An arginine, with a positive charge at the tip of a long, greasy stem, stood on one strand of the target, the Oscillospiraceae UPF0102 protein SAMN02910406_01654. The binder facing it was a nanobody. All structures and outcomes here were predicted by modelling, and none was measured in an experiment.

Target sequence: MQKKQNSRDIGEDYVCGYLRENGYEILERNFTVRGGEIDIIASQGNKIAFVEVKTRKVGALTTGESAITYTKKQRLIKTARVYLSKKNIKAFCRFDVAVVHHDGGKVVFFKYYRSAFDASSK

Starting nanobody: EVQLVESGGGLVQAGGSLRLSCAASGFTDNNYLMTWYRQAPGKEREWVAAISPDGYAVYADSVKGRFTISRDNSKNTVYLQMNSLKPEDTAVYYCNVDVVLPDGSIKNYWGQGTQVTVSS

The predicted pose of the binder on its target:
């Protein structure tokens, strides 16, 4: 049975390529703990970026808009702290957001926001 | 503030052509995906075509080969050239932009629409 590539894989693969092109090393993908998941964890020098990837298929309507909720931000922060503790890492950390739109597996729009929020954000 | 204004709609006979424009203002750059949707009476709004900042165009199957989307970034304007029009193309045509805000949220902007009516 041949697995088809889903929207999440398309977006994450593209973002990993972007990060590598910009000098980042990919440390982990889909790091999961009870209560949270981080899509991509990457490093450059003494910095760690925890990246949320938002992937959309072209033509999908969004009824209304939503920010990353306070609850979601807290889950991401907690998950990031678990990762850092587990790896015994002391580094400057930031939370980034990447937006990917695709059509049939081809990425047609991409935007990357560095430091979209930090651990003190509401 | 972001505004989208559609123009170019009208009444045309089947087989004819129209060119729609969507003028965008209030953006600080042209780095956004522009999308055309349409809505016929009694139907849900449906996707028609989209164009990336660098000009890569994508079409719904129902319009491939008949419609061409293009953009002029110097004017912040997107065009929809509609050829070989059919009565089923009758709809209000809307342009749409998704702007990704720094907090990761998506702000969706719609124009007020332009009517296209195709008579047989």
């Amino acid at each position: 049975m041949q697995k088809k590539q889903n929207s999440r894989d398309i977006g994450e693969d593209y973002v990993c390529g972007y990060l590598r092109e910009n000098g980042y090393e990919i440390l982990e993908r889909n790091f999961t703990v009870r209560g949270g998941e981080i899509d991509i964890i990457a490093s450059q020098g003494n910095k760690i970026a925890f990246v949320e990837v938002k992937t959309r298929k072209v033509g999908a309507l969004t009824t209304g808009e939503s920010a990353i909720t306070y609850t979601k931000k807290q889950r991401l922060i907690k998950t990031a702290r678990v990762y850092l503790s587990k790896k015994n890492i002391k580094a400057f950390c930031r939370f980034d957001v990447a937006v990917v739109h695709h059509d049939g597996g081809k990425v047609v729009f991409f935007k990357y926001y560095r430091s979209a929020f930090d651990a003190s954000s509401k | 503030e972001v505004q989208l204004v559609e123009s170019g709609g009208g009444l045309v006979q089947a087989g004819g052509s129209l060119r729609l424009s969507c003028a965008a203002s209030g953006f600080t750059d042209n780095n956004y995906l522009m999308t055309w949707y349409r809505q016929a009476p009694g139907k849900e709004r449906e996707w028609v075509a989209a164009i990336s900042p660098d000009g890569y165009a994508v079409y719904a199957d129902s319009v491939k080969g008949r419609f061409t989307i293009s953009r002029d970034n110097s004017k912040n304007t997107v065009y929809l050239q509609m050829n070989s029009l059919k009565p089923e193309d009758t709809a209000v045509y809307y342009c749409n932009v998704d702007v990704v805000l720094p907090d990761g949220s998506i702000k969706n902007y719609w124009g007020q629409g332009t009517q296209v009516t195709v008579s047989s």

Residues were numbered sequentially along each chain, without an antibody numbering scheme. That arginine, the target's Arg56, began in a salt bridge with the binder's Asp98 in CDR3. The binder's Leu33 and Pro53 rested on the target's Phe109, while its framework residues Tyr37 and Trp47 covered the target stretch from Val58 to Leu61. Every change below was made in the binder.

The first step was Y56R/I106L, and its predicted affinity came out ahead of the starting design's. In CDR2, Tyr56 had packed on the target's Lys106 and Val108, whereas the arginine hydrogen-bonded to the backbone of the target's Val107. In CDR3, Ile106 had only grazed the target, but leucine, which branches farther from the backbone, settled against its Lys54 and Glu65. Either change could have been responsible, and the pair became the working design.

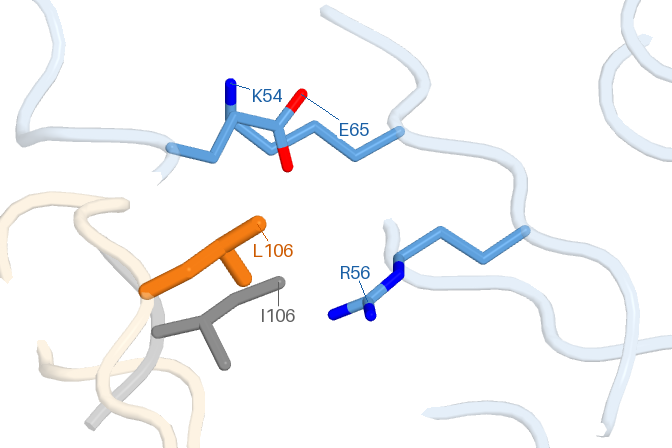
I106L near the target's Lys54, Arg56 and Glu65, with the old side chain gray, the new one orange and target residues blue. In every panel, a dashed line is a polar contact in that particular model; the text goes by what most predictions agree on, which may be fewer bonds.

The R56A/D103N form was predicted to perform worse than the working design. Alanine lacked the reach and the donor groups to keep the hydrogen bond to the target's Val107. In CDR3, Asp103 had brushed the target's Ala67, Ile68 and Ala116, and asparagine held no lasting contact. Both changes were dropped.

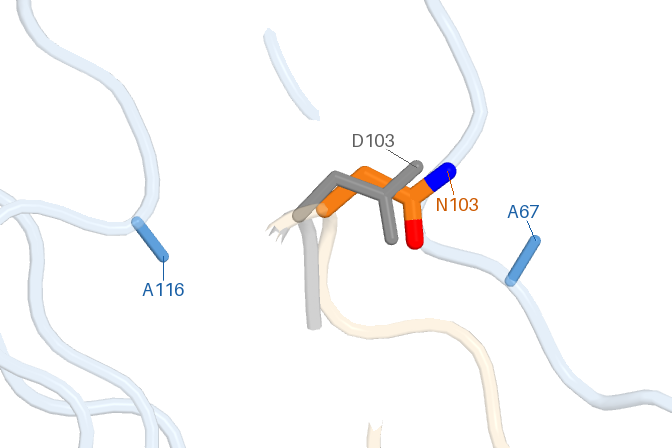
D103N beside the target's Ala67 and Ala116.

All told, the L101F/G104R variant bound more weakly in the model. Phenylalanine lost the faint touch that Leu101 in CDR3 had made with the target's Tyr113. Arginine did reach the target's Val97 and Phe117, where Gly104 had offered little, but bringing a charge to such nonpolar neighbors may have carried a cost.

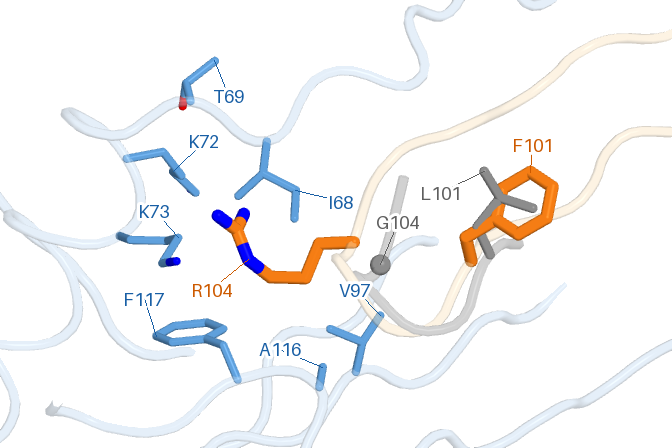
L101F/G104R with target residues including Ile68, Val97, Ala116 and Phe117.

With Y32V/L101K, predicted binding weakened sharply, and the variant could not be placed reliably on the target. Tyr32 in CDR1 and Leu101 had only skimmed the target's Phe109 and Tyr113, respectively, so lost contacts hardly explained the result. One or both may have supported the binder's loops.

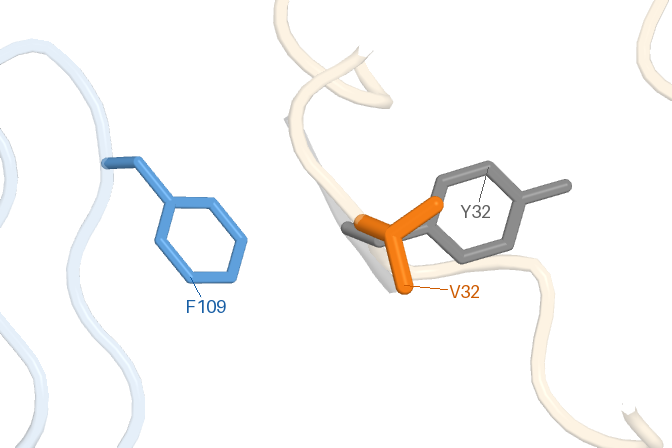
Y32V near the target's Phe109.

The computed affinity of G104Y came out ahead. Where glycine had no side chain to offer, tyrosine packed on the target's Ile68, Val97, Tyr113 and Ala116, a largely nonpolar patch that plausibly suited an aromatic ring. The binder's Ser52 also gained a hydrogen bond to the backbone of the target's Val108, although its Asn31 and Val100 lost backbone hydrogen bonds. Tyr104 joined the working design.

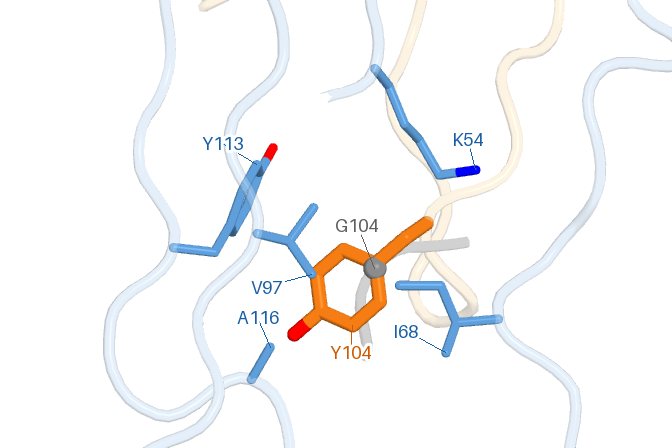
G104Y among the target's Lys54, Ile68, Val97, Tyr113 and Ala116.

Against the target, L106V was predicted to perform far worse. In the working design, Leu106 lay loosely near the target's Arg56, Glu65, Val99 and His101. Valine packed on Glu65 alone, and the binder's Arg56 slipped off the target's Val108. These small shifts did not account for so large a loss, though a shorter side chain branched near the backbone may have fitted the loop poorly.

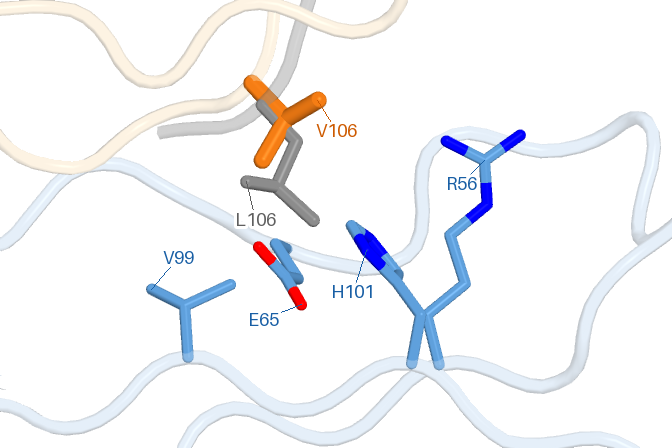
L106V near the target's Arg56, Glu65, Val99 and His101.

The D98R/Y104G variant bound much more weakly in the model. Asp98, which by then rested on the target's His101, gave way to an arginine that scarcely reached the target's Ala60. Its positive charge may have been unwelcome near the target's Arg56. Returning to glycine also gave up the tyrosine's packing, so the working design kept Asp98 and Tyr104.

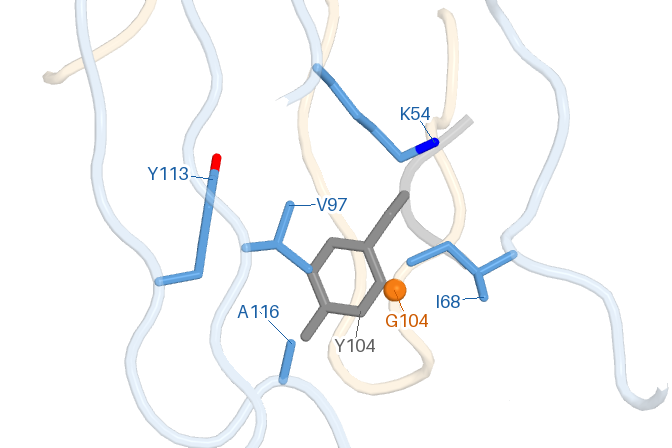
Y104G with the target's Lys54, Ile68, Val97, Tyr113 and Ala116.

With A50Y, predicted binding fell steeply. Ala50 in CDR2 had made only light contact, whereas tyrosine packed on the target's Val58, Asp103 and Val108 and hydrogen-bonded to that aspartate. However, the binder's Trp47 lost the target's Val58 and Asp103, and its Leu33 lost the target's Phe109. The ring seemed to win its contacts by displacing its neighbors.

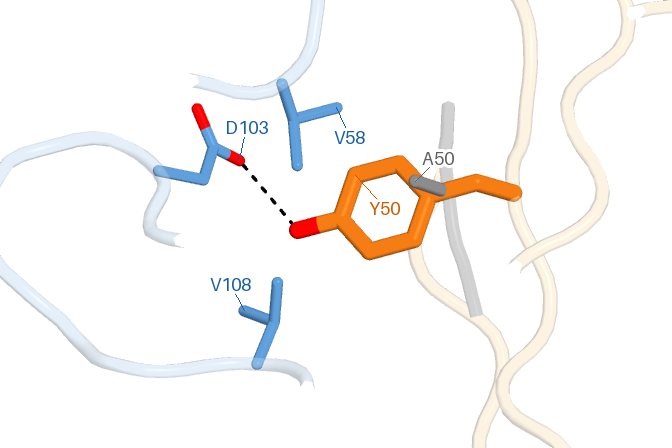
A50Y with the target's Val58, Asp103 and Val108.

The predicted affinity of D98P/Y104G came out ahead of the working design's. Proline packed on the target's Arg56, in place of aspartate's contact with the target's His101. Glycine again surrendered the tyrosine's packing, but the binder's Val100 regained its backbone hydrogen bond to the target's Tyr113, and its Tyr37 formed one to the backbone of the target's Gly59.

This variant became the working design. It differed only by Pro98 from the design that G104Y had beaten, which pointed to proline as the source of the gain. Its rigid ring may have steadied CDR3 while giving the target's arginine a nonpolar surface to lie on.

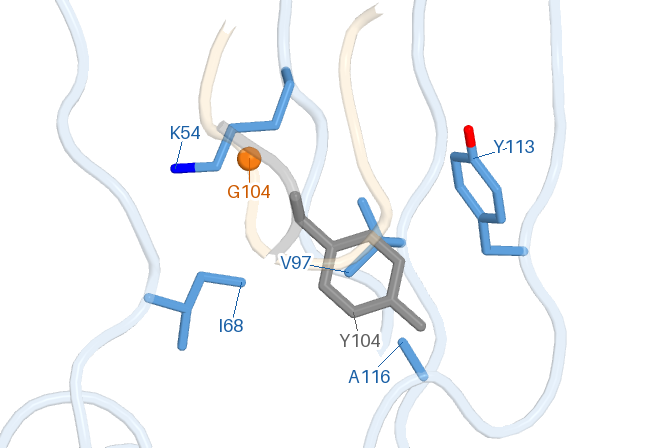
Y104G shown against the target's Lys54, Ile68, Val97, Tyr113 and Ala116.

The N108S form performed worse in the model. Asn108 in CDR3 had hydrogen-bonded to the backbone of the target's Leu61, and serine, presumably too short, found no stable partner. The binder's Tyr37 also left the target's Gly59, and its Pro98 left the target's Arg56, suggesting that these contacts supported one another.

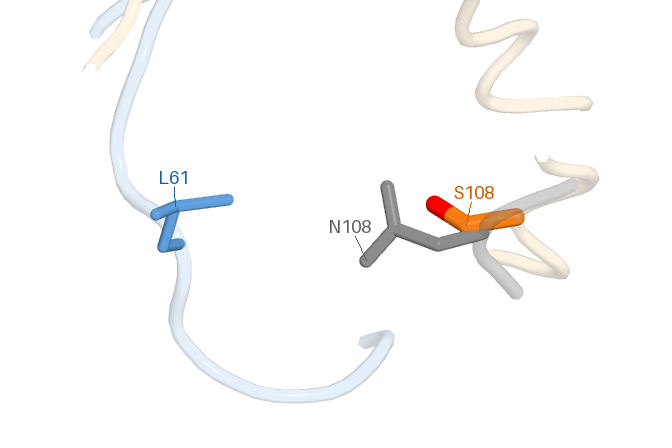
N108S beside the target's Leu61.

All told, L33F was predicted to bind far more weakly, and no dependable pose emerged. Leu33 in CDR1 had fitted against the target's His101 and Phe109. A larger, stiffer ring may have crowded that spot, though without a trustworthy structure this remained a guess.

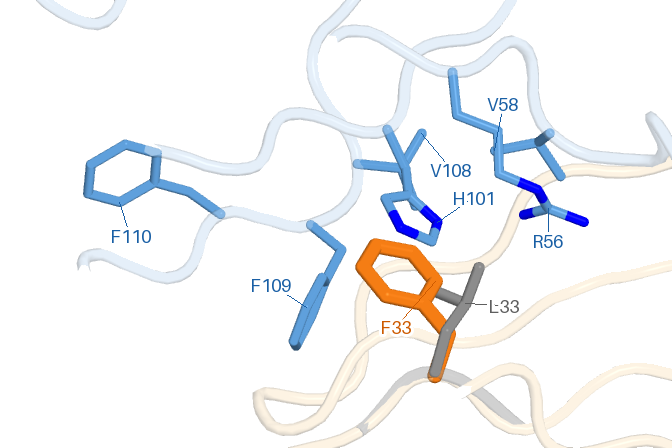
L33F, laid onto the earlier design's pose, with target residues including His101, Val108 and Phe109.

With P102L/D103E, modelled binding weakened. Pro102 in CDR3 had packed on the target's Tyr113, while the binder's Asp103 lay on the target's Ala67 and shared a backbone-to-backbone hydrogen bond with its Ile68. Leucine and glutamate kept only glancing contacts around the target's Ala116 and Lys73. Pairing backbones demands precise geometry, which either change could have disturbed.

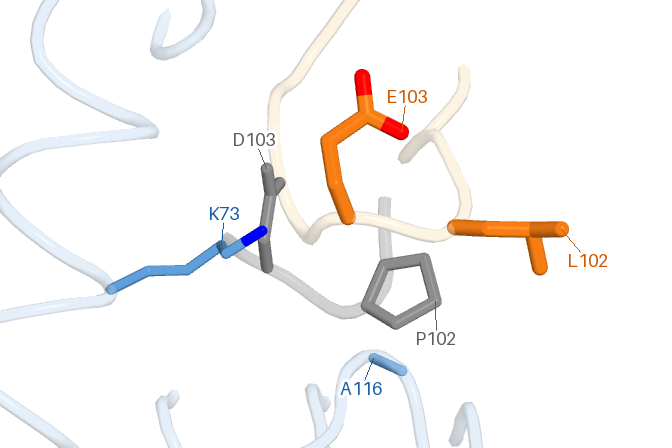
P102L/D103E near the target's Lys73 and Ala116, with the old binder laid onto the new pose.

The computed affinity of Y32K/S52D came out far behind, and its placement on the target was uncertain. Ser52 in CDR2 had packed on the target's Val108, a nonpolar partner unlikely to welcome aspartate. Tyr32 had barely met the target's Phe109, yet this was another variant lacking it that found no reliable pose. The two effects could not be separated.

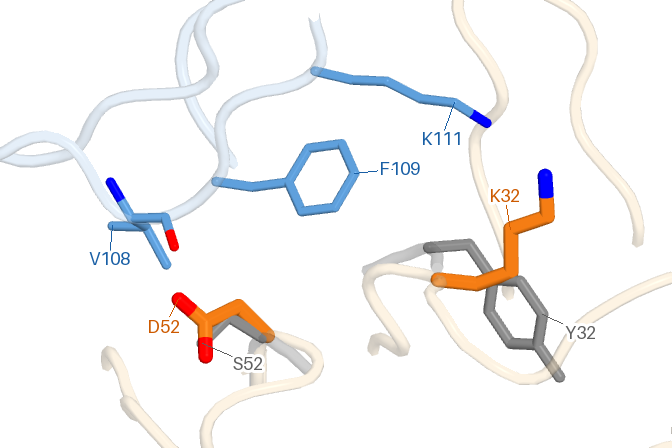
Y32K/S52D, laid onto the earlier design's pose, near the target's Val108, Phe109 and Lys111.

The S52I/L106F form was predicted to perform far worse. Isoleucine kept serine's contact with the target's Val108 and added Phe109. Leu106 had by then nestled against the target's Arg56, Thr62 and Thr63, of which phenylalanine retained only the arginine. The binder's Arg56 also lost its hydrogen bond to the target's Val107, so extra bulk at either site may have upset the fit.

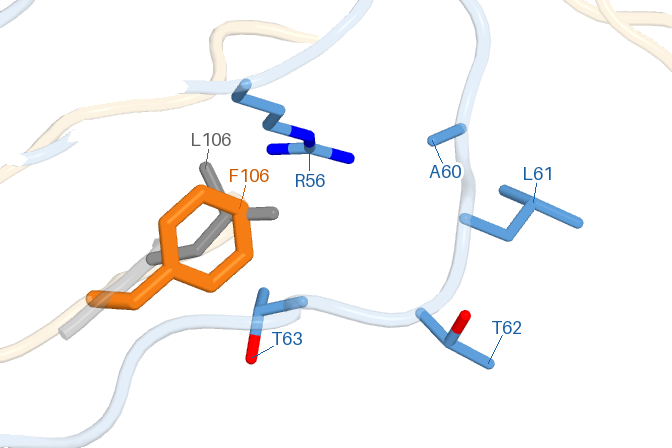
L106F with the target's Arg56 and Ala60 through Thr63.

The N31L/P98D variant bound much more weakly in the model. Aspartate restored the salt bridge to the target's Arg56, while leucine loosened the contact that Asn31 in CDR1 had made with the target's Phe109. The pose shifted, and the binder's Tyr37, Pro102 and Asp103 lost their holds on the target's Gly59, Tyr113 and Ile68, respectively. Whichever change caused that, the salt bridge did not make up for it.

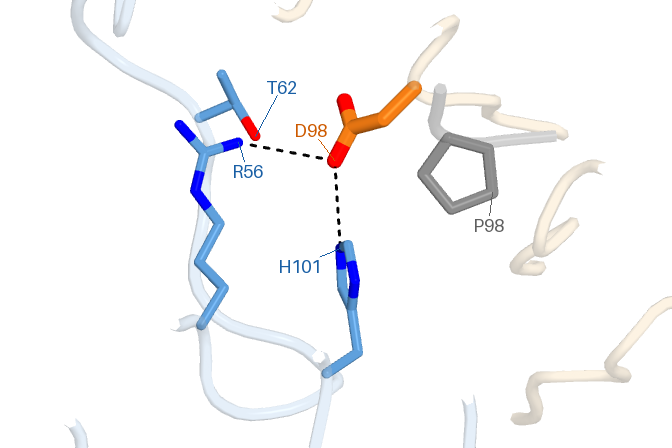
P98D near the target's Arg56, Thr62 and His101.

With P98S/L106N, predicted binding weakened. Serine traded proline's packing on the target's Arg56 for a hydrogen bond to it. Asparagine, similar to leucine in shape but polar, only brushed the target's Thr63 and Glu65, and the binder's Asn108 lost its bond to the target's Leu61. Nonpolar packing appeared to suit this region better, though neither change was isolated.

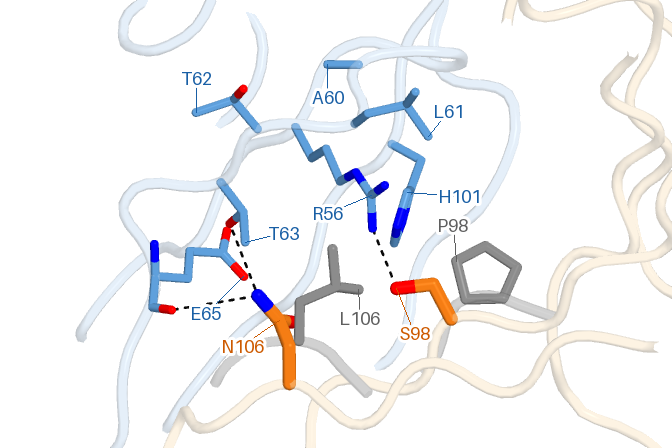
P98S/L106N with target residues including Arg56, Thr62, Thr63 and Glu65.

The modelled affinity of P98T came out behind. Threonine left the target's Arg56 and hardly reached its His101. CDR2 gained hydrogen bonds, but the binder's Tyr37 lost its bond to the target's Gly59, and its Leu106 came off the target's Thr62. As a lone change, this supported the idea that proline helped organize its surroundings.

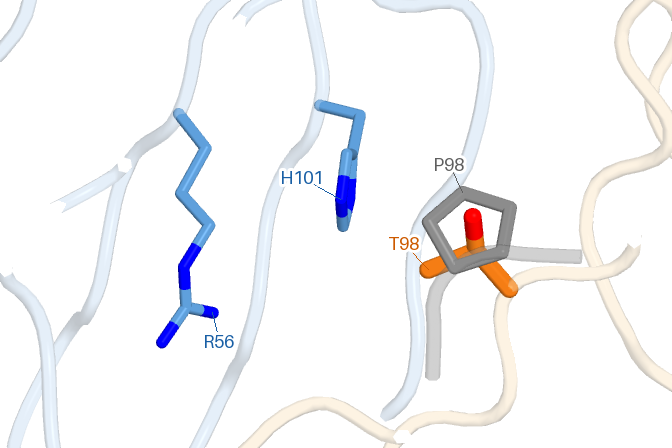
P98T near the target's Arg56 and His101.

The best design overall was therefore the one reached with D98P/Y104G, which differed from the start by Y56R/D98P/I106L. It was predicted to bind far better than the starting nanobody, with a confidently modelled interface.

Final nanobody: EVQLVESGGGLVQAGGSLRLSCAASGFTDNNYLMTWYRQAPGKEREWVAAISPDGRAVYADSVKGRFTISRDNSKNTVYLQMNSLKPEDTAVYYCNVPVVLPDGSLKNYWGQGTQVTVSS

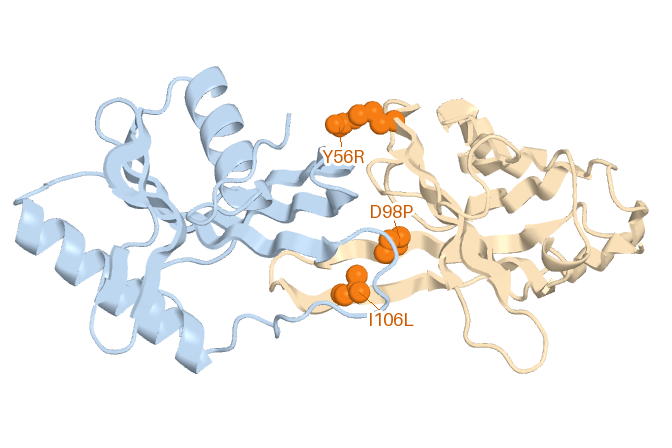
The whole final complex, with the target pale blue, the binder pale orange and the side chains that differ from the start as orange spheres.

The predictions favored a binder that packed against the target's Arg56, using proline at position 98 and leucine at 106, over one that paired with its charge. They also favored hydrogen bonds to the target's backbone: from the binder's Tyr37 to Gly59, Asn108 to Leu61, Asp103 to Ile68 and Arg56 to Val107, though that arginine was never tested alone. Around the target's Val108 and Phe109, the preferred binder side chains were modest in size, namely Leu33, Ala50 and Ser52, while its Val100 and Pro102 held the target's Tyr113. Tyrosine at binder position 104 helped alongside Asp98 but was never tried with Pro98.

The predictions argued against aromatic bulk at binder positions 33 and 50, shorter side chains at 106 and 108, and charged or hydroxyl-bearing replacements for Pro98. More tentatively, they favored leaving the binder's Tyr32 and Leu101 alone. A new contact was often not worth having when established ones were lost with it.